# Reshaping a nanobody against ribosomal protein uL29

The target is large ribosomal subunit protein uL29 from a Planctomycetota bacterium: MTFDALRGQPEKELQAKQNQLAQENFKAQFTTEAMTPQRGTEIRNRRRELARIRTVLEGRKALERAKAEEQTIEGKLKLLGKPHEGDQAQKRSRTKLKNRLSQVKRTIRELDALSKGK

The starting nanobody, numbered sequentially like the target, is: QVQLQESGGGLVQAGGSLRLSCAVSGSISNIWATGWYRQAPGKQREFVASILNDGVTYYRDSVKGRFTISRDNAKNTVYLQMNSLKPEDTAVYYCNAGLEDRYNPNRLYIYWGQGTQVTVSS

This is the structural model for those sequences.
């Protein structure tokens, strides 16, 4: 299954596929059957798909963490007031948070683009 | 579950003083900041002062030198000492607090009090 097809699936379905493929490869590791080219190809294909599923799931976790950080920084900016409402120390603290917010928003855009196959 | 309760508001003549208190109670985690906002009738809520967990304070320019924010960590209470009050300070004063989640510091929860009325007569 391609990255595009995997990116469209709910987390529960990806986790179920991950468990199924891992179990199939575990069984293949402990069988006494002779290795064939077809069986070797199947094991490699399952490993590649497991790697793709892991990449999709880790990307979703990273996006969730970045969105949580965005919300936290936006909350902190609200607690400091608007740029024109405070003194110079408040303005410096706001600038530091605004710079980090820009980095986090860029990260969210990059992760969101990757989740959509760009 | 966190609750903020303001007290100390009232009616005072211009040039007078009031001290507002905001008690933070409940399941208190790491308090990142506490502060005060105010809202006059027909106006937007505006920043007044804040104090961060490291003790750094910020003030609205129009209140700097007249208002002092302070905190009693033992009581989880923040104070706003308001001196040299002017009629334009008349507003509902709201306490707020930002608390970091105990288990995930990337999660910030913002709580607001119900507000206390301050009226400064000329």
């Amino acid at each position: 299954m391609t990255f595009d097809a995997l990116r469209g699936q709910p987390e529960k379905e990806l986790q179920a596929k991950q468990n199924q493929l891992a179990q199939e490869n575990f069984k293949a590791q402990f069988t006494t059957e002779a290795m064939t080219p077809q069986r070797g190809t199947e094991i490699r294909n399952r490993r590649r798909e497991l790697a793709r599923i892991r990449t999709v799931l880790e990307g979703r976790k990273a996006l969730e963490r970045a969105k949580a950080e965005e919300q936290t920084i936006e909350g902190k900016l609200k607690l400091l007031g608007k740029p024109h409402e405070g003194d110079q120390a408040q303005k410096r603290s706001r600038t530091k948070l605004k710079n980090r917010l820009s980095q986090v928003k860029r990260t969210i855009r990059e992760l969101d683009a990757l989740s959509k196959g760009k | 579950q966190v609750q903020l309760q303001e007290s100390g508001g009232g009616l005072v003549q211009a040039g007078g003083s009031l001290r507002l208190s905001c008690a933070v109670s409940g399941s208190i985690s790491n308090i990142w900041a506490t502060g005060w906002y105010r809202q006059a009738p027909g106006k937007q809520r505006e920043f007044v002062a804040s104090i961060l967990n490291d003790g750094v304070t910020y003030y609205r320019d129009s209140v700097k030198g007249r208002f002092t924010i302070s905190r009693d960590n033992a009581k989880n209470t923040v104070y706003l000492q308001m001196n040299s009050l002017k009629p334009e300070d008349t507003a509902v004063y709201y306490c707020n607090a930002g608390l970091e989640d105990r288990y995930n510091p990337n999660r910030l929860y913002i709580y607001w009090g119900q507000g206390t009325q301050v009226t400064v007569s000329s």

Every structure and outcome here is a computed prediction, with no experimental confirmation.

## 1. Does Thr57Ser + Tyr58Phe outperform the starting nanobody?

Yes, it is predicted to bind better and becomes the reference, the design to beat. Both swaps sit in the binder's CDR2, where position 57 only grazes the target. Phe58 loses tyrosine's hydrogen bond to target Ser93 but still rests against Leu80, Ala89 and Gln90, so that bond seems dispensable. Binder Trp32 also gains contact with target Leu97.

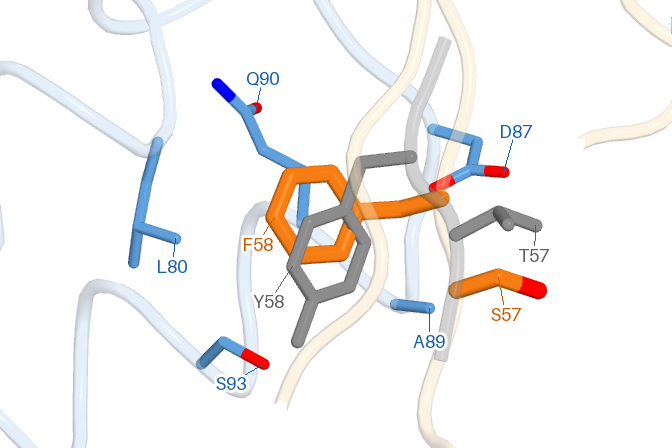
Thr57Ser + Tyr58Phe near target Leu80, Ala89, Gln90 and Ser93, with old side chains gray, new ones orange and the target blue. Only one of the repeated predictions is pictured each time, with dashes for its possible hydrogen bonds; the text counts only contacts that most of the models share.

## 2. Is Phe58Arg a tighter or a looser binder?

Far looser, by prediction. A flexible, charged side chain replaces the ring lying against target Leu80, Ala89 and Gln90. No reliable binding arrangement emerges, leaving the cause uncertain.

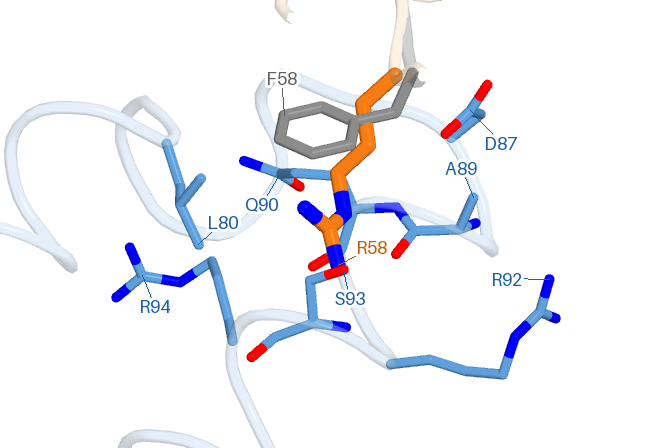
Phe58Arg overlaid on the earlier pose, near target Leu80, Ala89 and Gln90.

## 3. If built, would Leu108Phe beat the reference?

Most likely, yes, and it becomes the reference. In CDR3, Leu108 lies on the target helix at Thr72, Gly75 and Lys76. Phenylalanine keeps those contacts, reaches Leu79 and makes a backbone hydrogen bond to Gln71. Glycine has no side chain, so Gly75 probably leaves room for a broad ring.

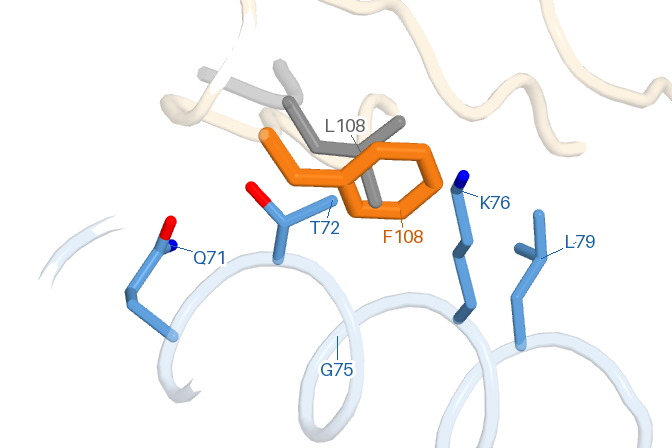
Leu108Phe beside target Gln71, Thr72, Gly75, Lys76 and Leu79.

## 4. With Phe108 in place, does Phe58Arg help the binder attach?

No, it is predicted to attach far less well. Arg58 hydrogen-bonds to target Ser93 and the Ala89 backbone, but the binder's framework pays: Phe47 leaves target Leu80 and Gly81, and Tyr37 loses its bond to target Lys78. In this setting, the new bonds apparently cannot cover the losses.

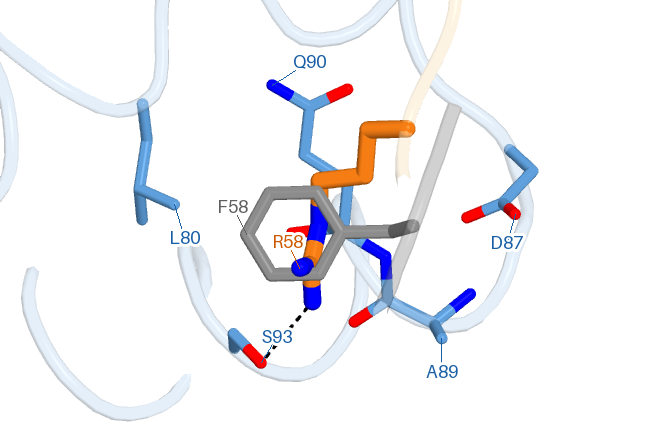
Phe58Arg among target Leu80, Ala89, Gln90 and Ser93.

## 5. Is Leu52Lys + Gly98Pro predicted to be the better binder?

No, it is predicted to be far worse, with no dependable pose. Binder Leu52 (CDR2) and Gly98 (CDR3) only brush the target, near Leu80 and Leu79 respectively. A charge beside leucine or a stiffened CDR3 could be responsible.

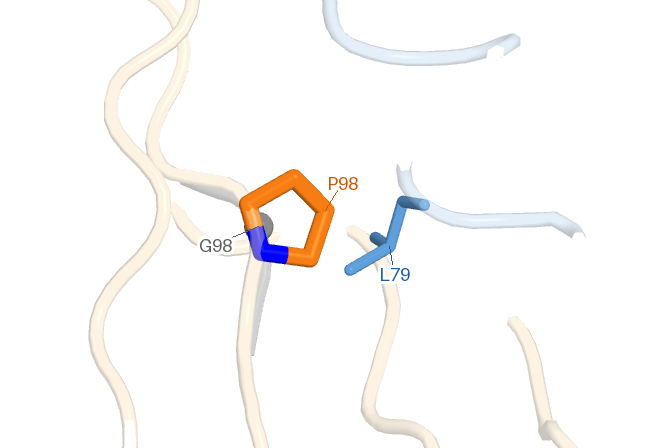
Gly98Pro overlaid on the earlier pose, near target Leu79.

## 6. Does Asn106Leu + Phe108Ser retain, exceed or fall short of the reference's binding?

It falls far short in the prediction and finds no convincing fit. In CDR3, Asn106 touches target Ala68 and bonds to Thr72 through its backbone. Serine is too small to cover the helix as Phe108 does, though either swap may contribute.

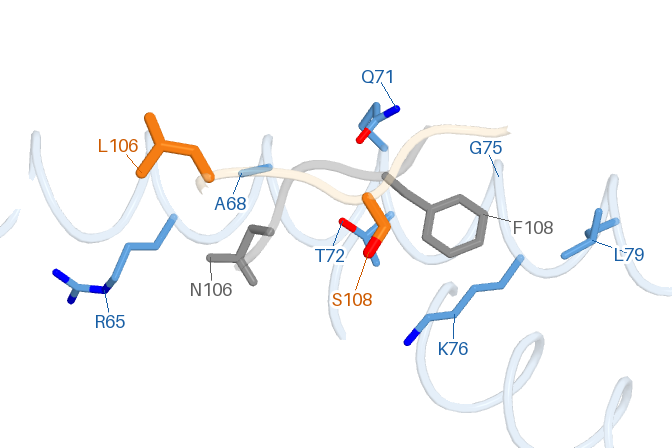
Asn106Leu + Phe108Ser overlaid on the earlier pose, along target Ala68, Thr72, Gly75 and Leu79.

## 7. Does Trp32Gln + Tyr59Lys + Phe108Ser outperform the reference?

No, predicted binding is far weaker, and the placement is uncertain. Binder Tyr59 holds target Asp87 through its backbone, which lysine could also do. Losing both Phe108 and CDR1's Trp32, which covers target Lys76, Leu79 and Leu80, seems the likelier problem.

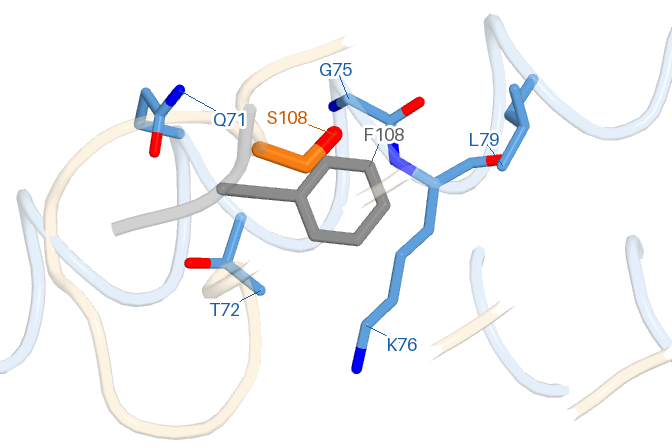
Phe108Ser overlaid on the earlier pose, facing target Thr72, Gly75, Lys76 and Leu79.

## 8. Is Ser50Asn + Phe58Arg + Tyr59Phe tighter or looser?

Tighter, by prediction, and all three CDR2 swaps carry forward. Where Ser50 only skims the target, Asn50 hydrogen-bonds to Gln90. Arg58 now bonds to the backbone of target Leu80, Lys82, Pro83 and Asp87, despite the like charge of target Arg94 nearby. Phe59 keeps the backbone bonds to Asp87.

Binder Leu52 and Val56 gain packing, while Tyr37 loses its hydrogen bonds. Arginine is well suited to binding backbone carbonyls, but its earlier results suggest that it needs the right neighbors to reach them.

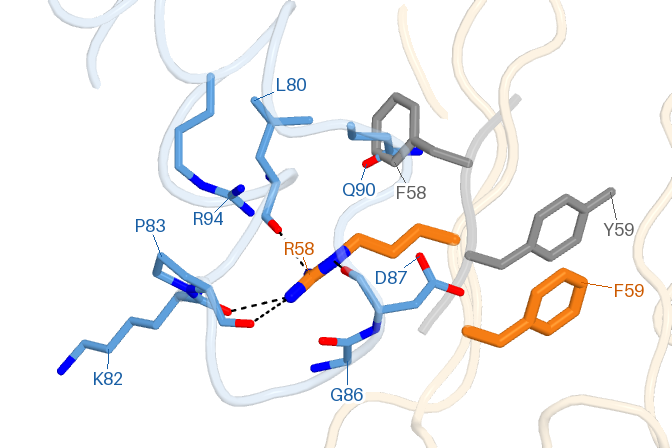
Phe58Arg + Tyr59Phe beside target Leu80, Lys82, Pro83, Asp87 and Gln90.

## 9. Would Trp32Phe + Arg58Phe + Asn106Asp beat the reference?

Probably not; it is expected to fall far short. Phe32 no longer reaches target Leu97, and Phe58 cannot make arginine's hydrogen bonds. Binder Asn50 and Leu52 also lose their grip on target Gln90. Asp106 keeps asparagine's contacts, which points toward the other swaps without clearing it.

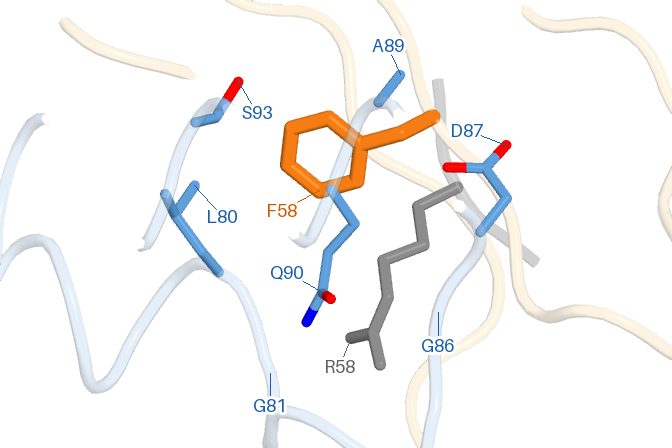
Arg58Phe near target Leu80, Asp87, Ala89 and Gln90.

## 10. Does the binder attach better after Phe108Tyr?

No, it is predicted to attach less well. Tyr108 stays on target Thr72, Gly75 and Lys76 but loses Leu79 and the backbone bond to Gln71. The added hydroxyl may nudge the ring out of its best position.

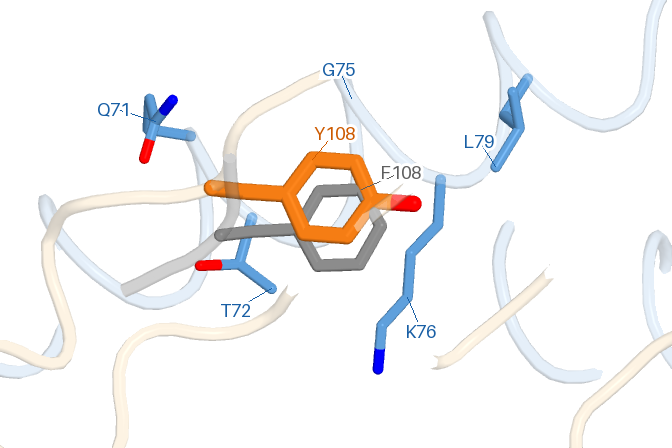
Phe108Tyr beside target Gln71, Thr72, Gly75, Lys76 and Leu79.

## 11. Is Arg107Ile + Phe108Tyr predicted to be the better binder?

No, it comes out far worse, without a trustworthy pose. Tyrosine alone costs less, so Ile107 seems to add harm. CDR3's Arg107 has only a glancing contact with target Gln71 and Thr72, which does not explain why.

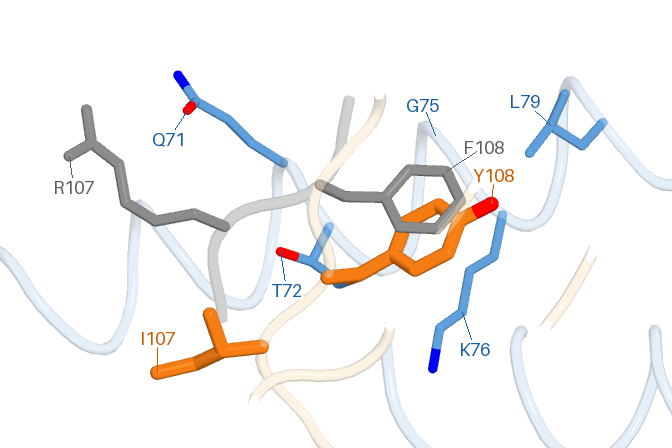
Arg107Ile + Phe108Tyr near target Gln71, Thr72 and Lys76.

## 12. Does Leu52Pro retain, exceed or fall short of the reference's binding?

It is predicted to fall far short, with no credible placement. Binder Leu52 now nestles against target Leu80 and Gln90. Proline shortens that reach and constrains the backbone, possibly distorting CDR2.

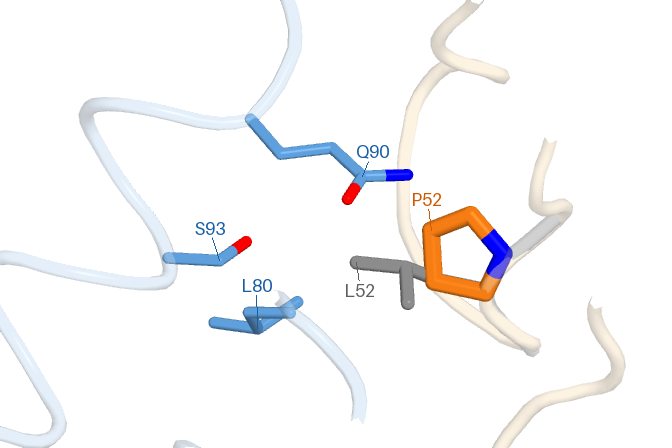
Leu52Pro overlaid on the earlier pose, near target Leu80, Gln90 and Ser93.

## 13. Does Asn50Val + Phe108Leu outperform the reference?

No, modelled binding is far weaker and the pose unresolved. Valine cannot replace Asn50's hydrogen bond to target Gln90, and leucine undoes the earlier gain on the helix. Earlier designs dock with Leu108, casting some suspicion on Val50.

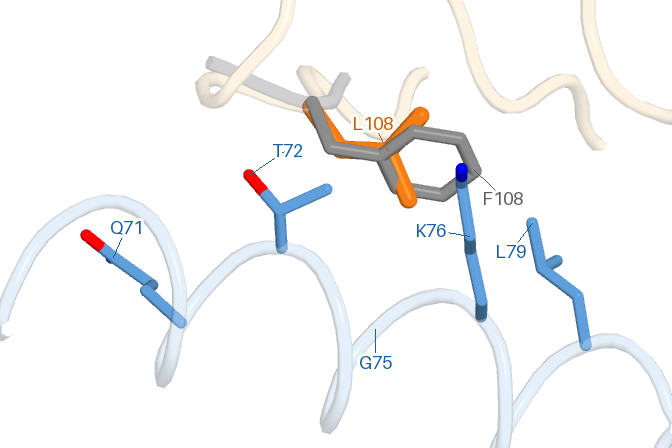
Phe108Leu beside target Thr72, Gly75, Lys76 and Leu79.

## 14. Is Leu52Lys + Phe59Gly + Ala97Leu tighter or looser?

Far looser, by prediction. Lys52 gives up target Leu80 and Gln90, and Gly59 loses the backbone bonds to Asp87, perhaps through added flexibility. Binder Asn50 and Val56 also let go of target Gln90, suggesting a broad loosening of CDR2. In CDR3, position 97 only grazes target Leu79 either way.

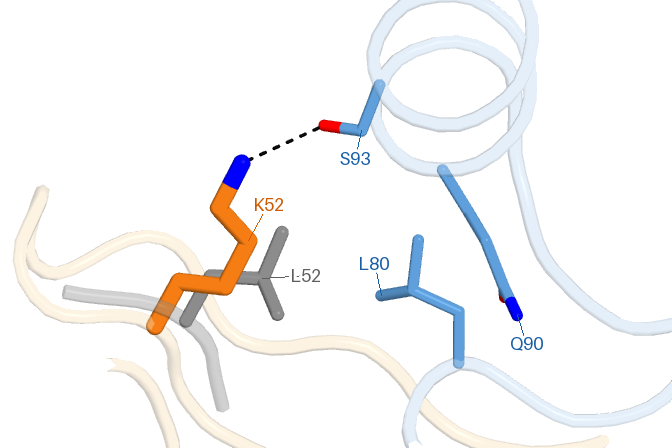
Leu52Lys near target Leu80, Gln90 and Ser93.

## 15. Would Arg102Glu beat the reference?

Probably not; the two are predicted to be about even, so the reference stays. Neither side chain at this CDR3 position makes lasting contact with the target, which likely explains why reversing the charge matters so little.

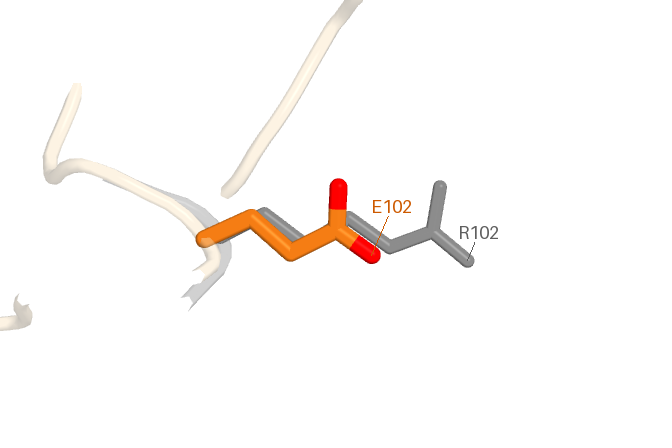
Arg102Glu, with no target residue close enough to draw.

## 16. Does the binder attach better after Asn50Ile + Phe108Ser?

No, it is predicted to attach far less well, with no settled pose. Isoleucine cannot hydrogen-bond to target Gln90, and serine removes the ring from the target helix. Either loss could be responsible.

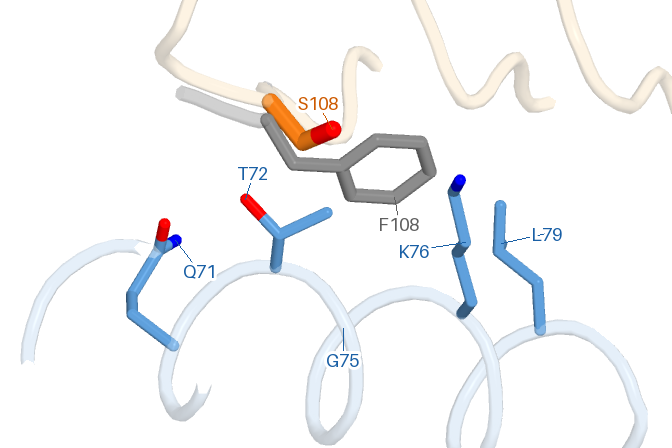
Phe108Ser overlaid on the earlier pose, near target Gln71, Gly75 and Leu79.

## 17. Is Ser57Ile + Phe59Ser predicted to be the better binder?

No, it is predicted to be comparable, and neither swap is kept. Binder position 57 remains at the fringe, while Ser59 preserves the backbone bonds to target Asp87. A ring at 59 therefore appears unnecessary.

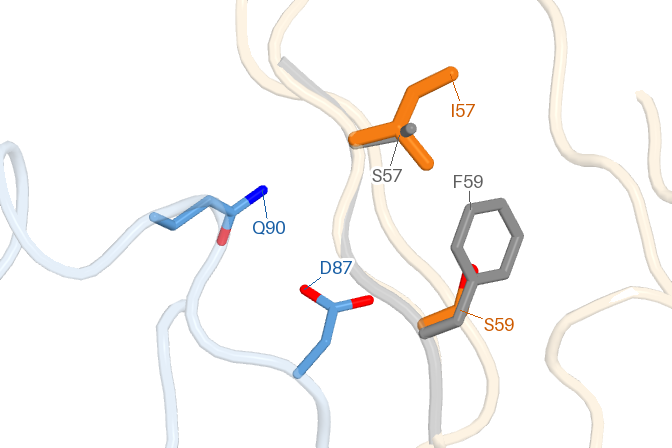
Ser57Ile + Phe59Ser beside target Asp87 and Gln90.

## 18. Does Trp32Phe + Arg58Phe + Phe59Tyr retain, exceed or fall short of the reference's binding?

It falls short in the prediction. Phe32 loses target Leu80 and Leu97, Phe58 forfeits arginine's hydrogen bonds, and Tyr59 still holds target Asp87. As in variant 9, binder Tyr37 regains bonds to the target backbone while Asn50 and Leu52 release Gln90, apparently a poor exchange.

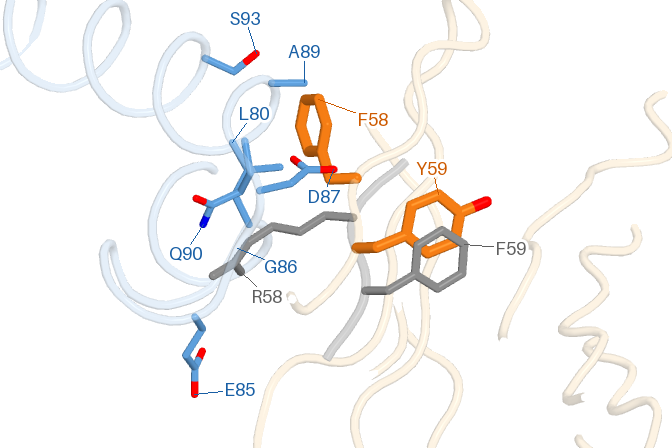
Arg58Phe + Phe59Tyr near target Leu80, Asp87, Ala89 and Gln90.

## 19. Does Asn53Ser + Glu100Trp outperform the reference?

Yes, it is predicted to bind better, and both swaps are kept. In CDR3, Trp100 gives up glutamate's salt bridge to target Lys76 but lies against both Lys76 and Thr72, while binder Asn106 loses its bond to Thr72. The broad ring may suit lysine's long hydrocarbon stem. Position 53 in CDR2 stays clear of the target, making Trp100 the likelier contributor, though it is not tested alone.

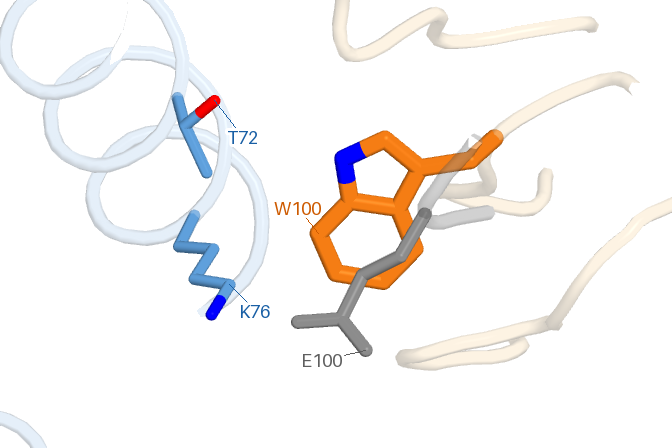
Glu100Trp against target Thr72 and Lys76.

## What this target wants

Variant 19 is the best design overall, with a confidently modelled interface and far better predicted binding than the start. It carries Ser50Asn + Asn53Ser + Thr57Ser + Tyr58Arg + Tyr59Phe + Glu100Trp + Leu108Phe.

Its sequence is: QVQLQESGGGLVQAGGSLRLSCAVSGSISNIWATGWYRQAPGKQREFVANILSDGVSRFRDSVKGRFTISRDNAKNTVYLQMNSLKPEDTAVYYCNAGLWDRYNPNRFYIYWGQGTQVTVSS

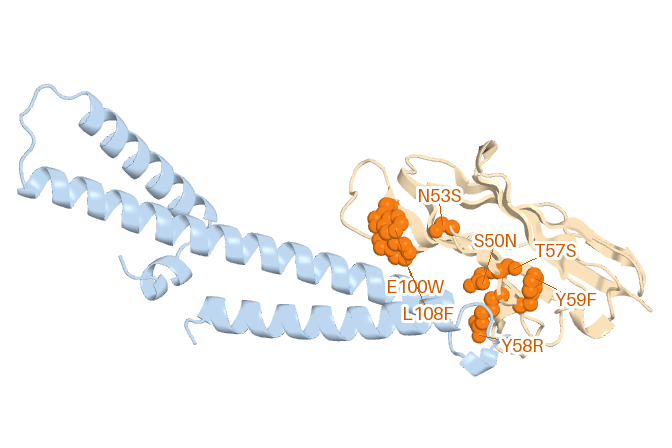
The final complex, with the target pale blue, the binder pale orange and side chains that differ from the start as orange spheres.

Along the target helix from Thr72 to Leu80, the predictions favor large, mostly nonpolar side chains: binder Trp32, Trp100 and Phe108, alongside Ile110. The clearest evidence is at 108, where phenylalanine beats both leucine and tyrosine.

Around the target loop, they favor hydrogen bonding. Binder Arg58 grips the target backbone and Asn50 bonds to Gln90, with Leu52 packed alongside. Target Asp87 takes backbone bonds from binder position 59 and a salt bridge from framework Lys64. Binder positions 57 and 102 appear tolerant, as does 59 among tyrosine, phenylalanine and serine.

The predictions disfavor proline at 52 and Arg58 introduced without its accompanying CDR2 swaps. Smaller residues at 32, valine or isoleucine at 50, lysine at 52, glycine at 59 and serine at 108 also look risky, although each appears only in combination with other swaps.